Scientist: The target is a MoaD/ThiS family protein: MKVKVSYLGYIRVMLGKREEEVELKEGATLGDLLNMLSNKYGEAFRKEVYEPGLQDLKYGYGVIINGLLMARLQGLKTPLKEGDQIILTTLISGG

The starting minibinder is: SRLRRRVFRALARIMPKQSPRFVAAFTDRAVAKLQAEGLTDSEVVAMAIVKAWQFVWEQERAQ

Predicted structure:
Amino acid sequence: MKVKVSYLGYIRVMLGKREEEVELKEGATLGDLLNMLSNKYGEAFRKEVYEPGLQDLKYGYGVIINGLLMARLQGLKTPLKEGDQIILTTLISGG
Amino acid sequence: SRLRRRVFRALARIMPKQSPRFVAAFTDRAVAKLQAEGLTDSEVVAMAIVKAWQFVWEQERAQ
């Protein structure tokens, strides 16, 4: 199945891309997606998105699935489906 | 109008504690600003959603 990931804020600059399509196994979760991206982009991605220890996302980091923040869904266990649209961004505004 | 309605519907889901008038005003400001920046309709929707979540997140943090 394919999902679309959009990068907003600093992560867009860090990765040098606005968005990408990602191929996932059927039944994949948000956690599976983030793990795949962590492997693809390496430590820079992990440091931007995760707290040390890599079990939790950074305080204030926003993952938005089809318009809803993951905390209002099933968090990292949120199941994904064909055509889902995911936004990765910090929610902390710098001014 | 189709863009405004699309954004309004998305934002209403994000800000259920806010009145429809508040959501409409937020929508209008976000759409106007983002269109003035030259964003496509899809980009306007995405950025408006982010701005709404930033607002909600800041409100919940302030409590």

Colleague: All structures and binding effects here are computed rather than measured, so they may be mistaken.

Scientist: What does the binder substitution W53R do?

Colleague: W53, on helix 3, lies against target I64, L68, L69 and R72 and hydrogen-bonds to the G67 backbone. With arginine, predicted affinity falls sharply. No reliable binding arrangement emerges, probably because a flexible, positive side chain suits neither this hydrophobic patch nor the nearby R72.

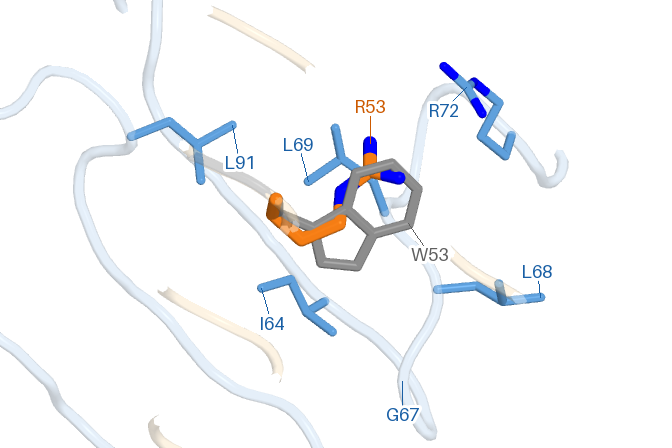
W53R is laid onto the earlier pose, with the old side chain gray, the new one orange, and target residues including I64, L68 and R72 blue. Throughout, dashed lines are the polar contacts of just the one model drawn; the description keeps to bonds found in a majority of the models.

Scientist: And I49N, a turn earlier on that helix?

Colleague: I49 touches target I64 and G67. The mutant is predicted to bind worse. Its placement is uncertain, but a polar amide is likely a poor replacement for nonpolar packing.

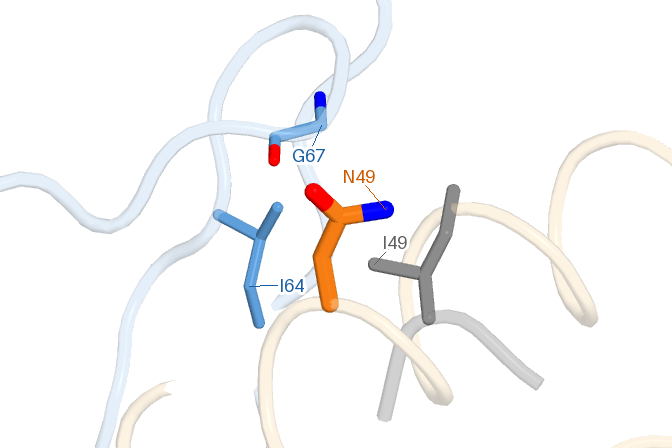
I49N is shown with target I64 and G67.

Scientist: What about W57F?

Colleague: Binder W57, further along helix 3, rests against target Y59, G60, L91 and I92. Predicted binding is stronger, and this becomes the running best. Phenylalanine keeps those partners, although binder R61 loses touch with Y59. The smaller ring may fit more easily, but the contacts don't explain the gain.

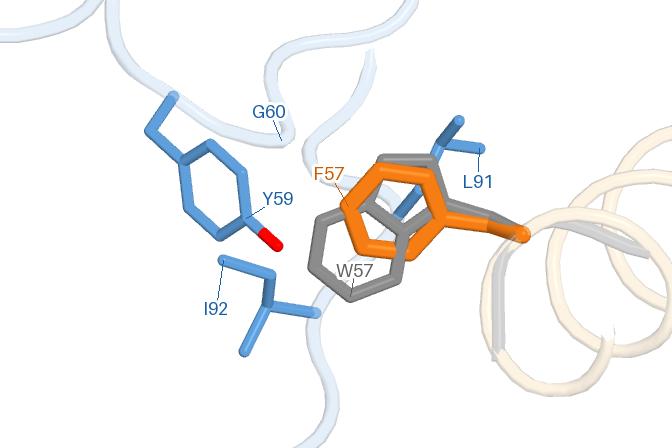
W57F is shown with target Y59, G60, L91 and I92.

Scientist: What happens when V50T is added?

Colleague: In the running best, V50 meets target T89 on a strand. Predicted affinity rises, so T50 is carried forward. It keeps T89 and also reaches target L8. Elsewhere, hydrogen bonds appear from the binder's I14 backbone to target R72, and from binder Q54 to the target's T90 backbone. Threonine keeps valine's branched shape and adds a hydroxyl, which may suit this partly polar spot.

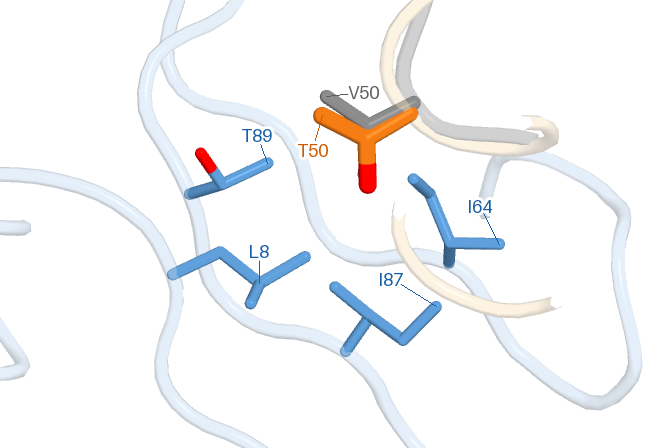
V50T is shown with target L8, I64, I87 and T89.

Scientist: How does F57I fare?

Colleague: The binder's ring contacts target Y59, G60, L91 and I92. The predicted effect is negative. Isoleucine holds only L91 and I92, suggesting that it cannot span both target loops. Binder I49 gains contact with target I87, and binder E60 a salt bridge to target R72, while binder R13 and I14 lose their respective links to target L68 and R72.

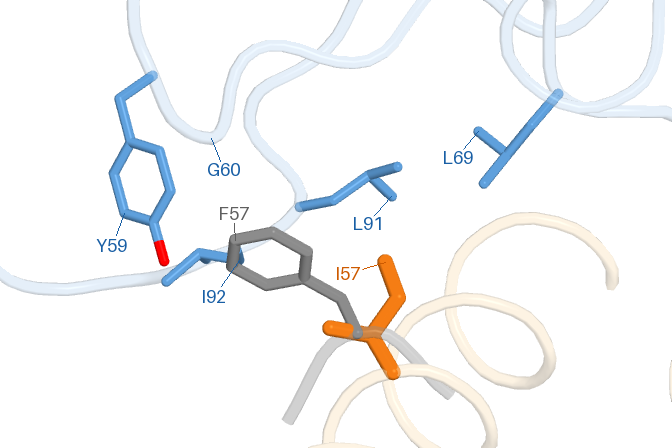
F57I is shown with target Y59, G60, L91 and I92.

Scientist: And A46I?

Colleague: Binder A46, on helix 3, only grazes target L8 and I87. The substitution is predicted to be helpful, and it joins W57F and V50T in the running best. Isoleucine sits snugly against both strand residues, probably filling hydrophobic space that alanine leaves empty.

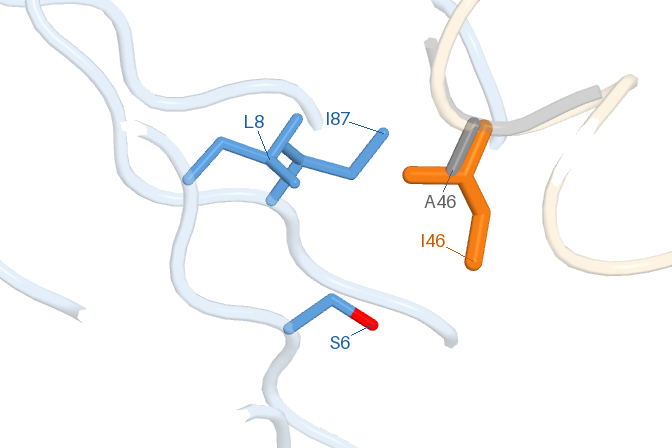
A46I is shown with target S6, L8 and I87.

Scientist: What does a charge do, with F57D?

Colleague: It replaces the ring lying across target Y59, G60, L91 and I92. Predicted binding is far weaker. The binder docks differently, with D57 forming salt bridges to target R12 and R18. These apparently cannot make up for losing the original fit.

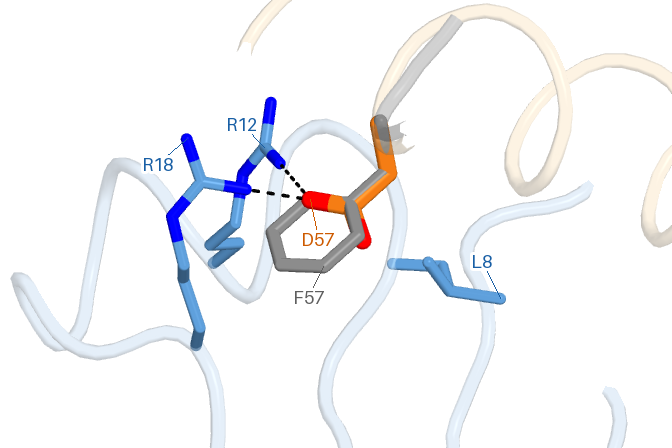
F57D is shown with target L8, R12 and R18, with the old binder laid onto the new pose.

Scientist: How about W53L?

Colleague: Binder W53 still covers target I64, L68, L69 and R72 and bonds to the G67 backbone. This mutant is predicted to bind much worse, and it cannot be placed with confidence. Being hydrophobic seems insufficient here, since leucine has neither the indole's broad face nor its NH donor.

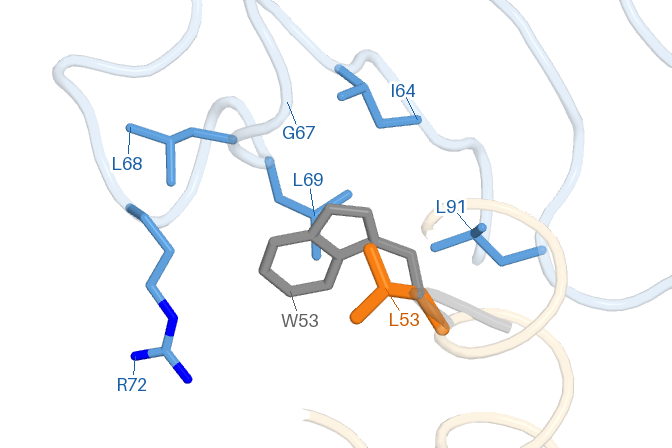
W53L is shown with target I64, G67, L68, L69 and R72.

Scientist: On the binder's helix 1, what does R13N do?

Colleague: R13 leans on target L68, hydrogen-bonds to the N66 backbone, and uses its own backbone to bond with target R72. Predicted affinity falls steeply. Asparagine makes no lasting contact, binder I14 loses its bond to R72, and binder I49 leaves target I64, though binder E60 gains a salt bridge to R72. Asparagine is a poor helix former and may unsettle this stretch.

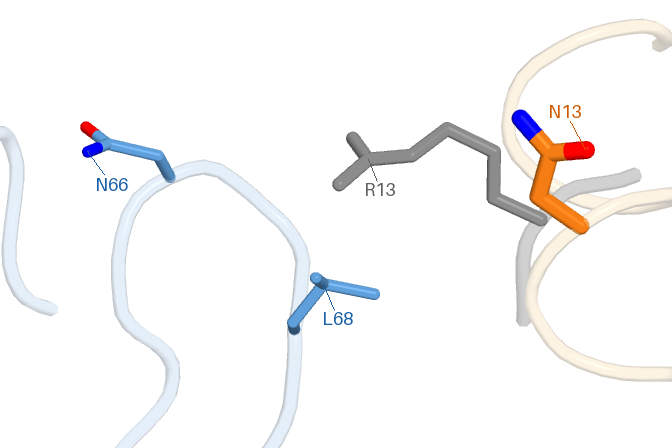
R13N is shown with target N66 and L68.

Scientist: And R13L?

Colleague: This removes the same arginine, with its links to target N66, L68 and R72. The change is predicted to be harmless but brings no clear gain, so R13 stays. Leucine retains only the backbone bond to R72. Both leucine and arginine favor helices, so backbone geometry may matter more here than side-chain contacts.

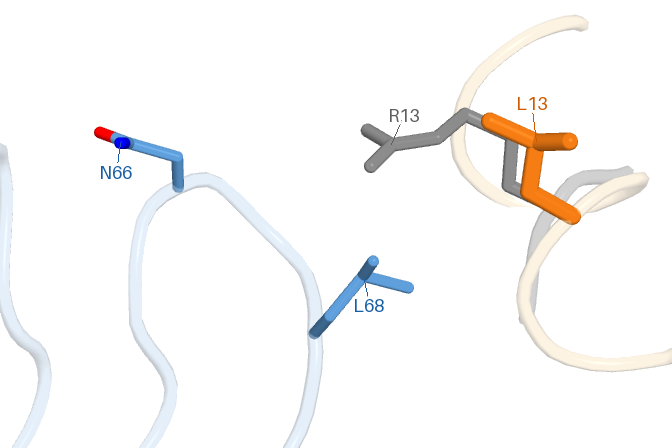
R13L is shown with target N66 and L68.

Scientist: Back on helix 3, what about E43L?

Colleague: Binder E43 forms a salt bridge with target R18. The predicted effect is strongly negative, and the binder has no well-defined position. Leucine cannot pair with that charge, which may be what anchors this end of the helix.

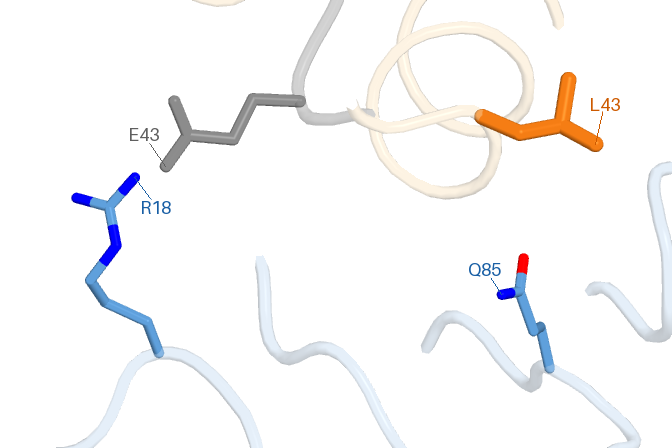
E43L is laid onto the earlier pose beside target R18 and Q85.

Scientist: What happens with F57Y?

Colleague: It adds a hydroxyl to the ring that meets target Y59, G60, L91 and I92. Predicted binding is weaker. Tyrosine hydrogen-bonds to the G60 backbone and still touches G60 and L91, but loses Y59 and I92. Accommodating the hydroxyl may pull the ring out of its better packing.

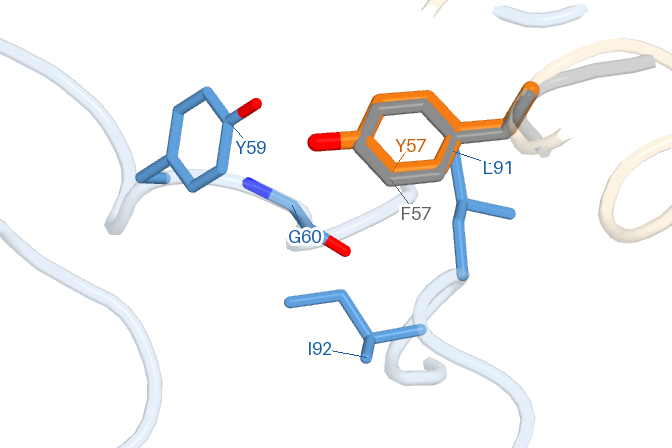
F57Y is shown with target Y59, G60, L91 and I92.

Scientist: And F57V?

Colleague: Again the starting point is phenylalanine against target Y59, G60, L91 and I92. Valine is predicted to be very harmful. No dependable pose results, and as valine is even smaller than isoleucine, it presumably falls further short of bridging the loops.

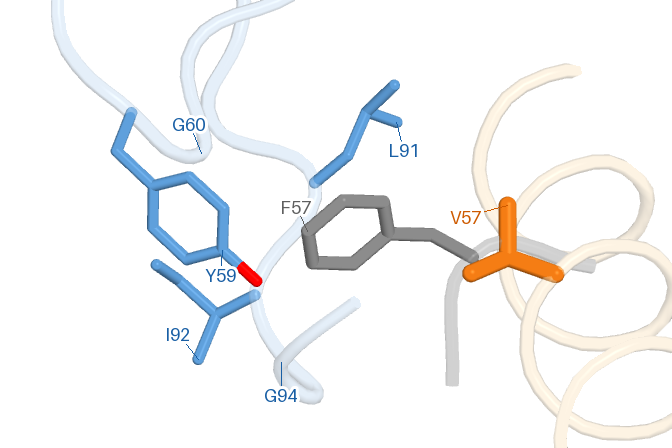
F57V is shown with target Y59, G60, L91, I92 and G94.

Scientist: How does E43H compare with the running best?

Colleague: Histidine replaces the glutamate paired with target R18. Predicted affinity falls a long way, leaving the docking uncertain. Histidine is polar but mostly neutral, so together with leucine it suggests that the negative charge is what counts.

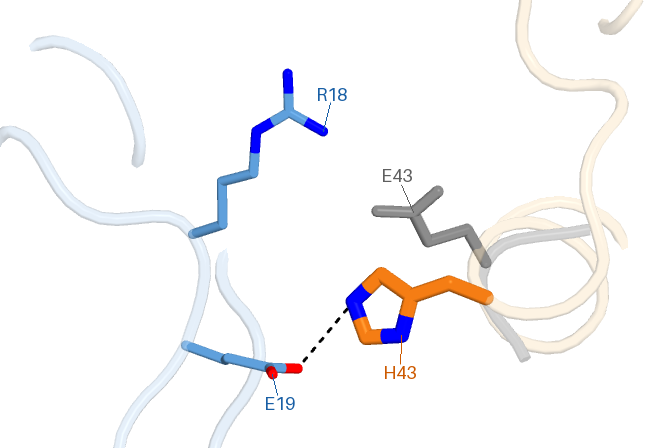
E43H is shown with target R18 and E19.

Scientist: What does I49N do now that the binder carries I46, T50 and F57?

Colleague: I49 still sits against target I64 and G67. Here the mutant is predicted to bind far worse. The binder shifts, with N49 touching target L91 and hydrogen-bonding to the I92 backbone, and binder T50 meeting target I64. Binder R13 loses target N66 and L68, and binder I14 loses target R72. Isoleucine's nonpolar contact likely helps keep both helices aligned on the target.

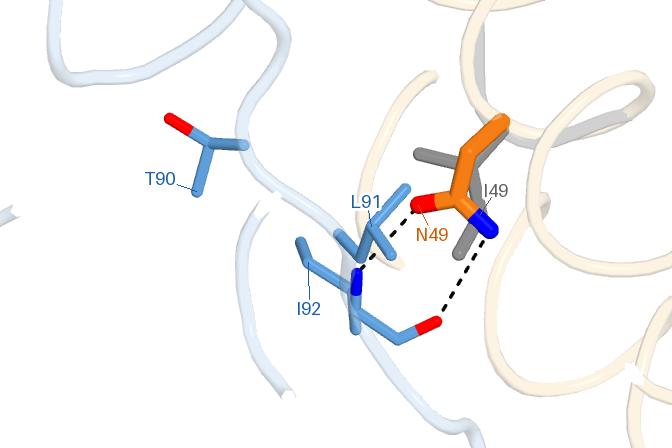
I49N is shown with target T90, L91 and I92, with the old binder laid onto the new pose.

Scientist: And restoring tryptophan, with F57W?

Colleague: Binder F57 spans target Y59, G60, L91 and I92. Predicted affinity is about unchanged, so F57 stays. Tryptophan keeps all of these but I92. Phenylalanine's earlier advantage may therefore depend on the surrounding sequence.

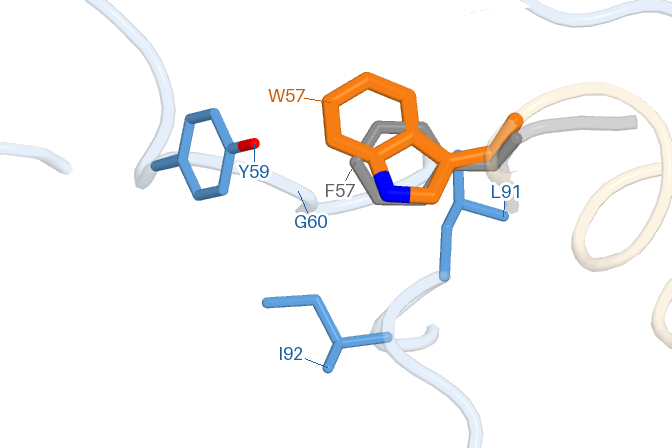
F57W is shown with target Y59, G60, L91 and I92.

Scientist: Which design comes out best overall?

Colleague: The one with A46I, V50T and W57F, which has a confidently modelled interface and is predicted to bind far better than the start: SRLRRRVFRALARIMPKQSPRFVAAFTDRAVAKLQAEGLTDSEVVIMAITKAWQFVFEQERAQ

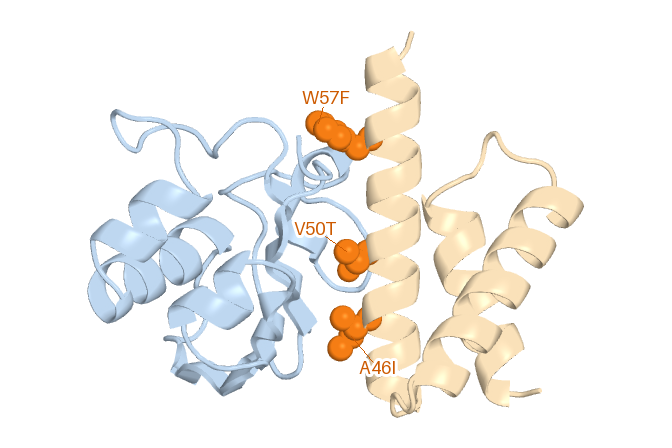
The whole final complex is shown with the target pale blue, the binder pale orange, and the side chains that differ from the start as orange spheres.

Scientist: So what does this target want from a binder?

Colleague: The predictions favor a largely hydrophobic face on helix 3. They prefer isoleucine at binder position 46 against target L8 and I87, isoleucine at 49 against I64 and G67, and threonine over valine at 50, beside L8 and T89. Position 53 does best with tryptophan, for broad packing and a bond to the target's G67 backbone. Position 57 suits phenylalanine or tryptophan, reaching from target Y59 to L91.

Around that face, they favor glutamate at binder position 43 opposite target R18, and a helix-friendly residue at 13, which seems to keep the backbone of binder residues 13 and 14 bonded to target R72. Binder M47 and Q54 also make contacts, but no mutant tests them.

On the binder, the predictions argue against losing the charge at 43, asparagine at 13 or 49, arginine or leucine at 53, and aspartate, tyrosine or a branched aliphatic residue at 57. A new hydrogen bond or salt bridge does not rescue predicted binding in the mutants that give up the existing packing.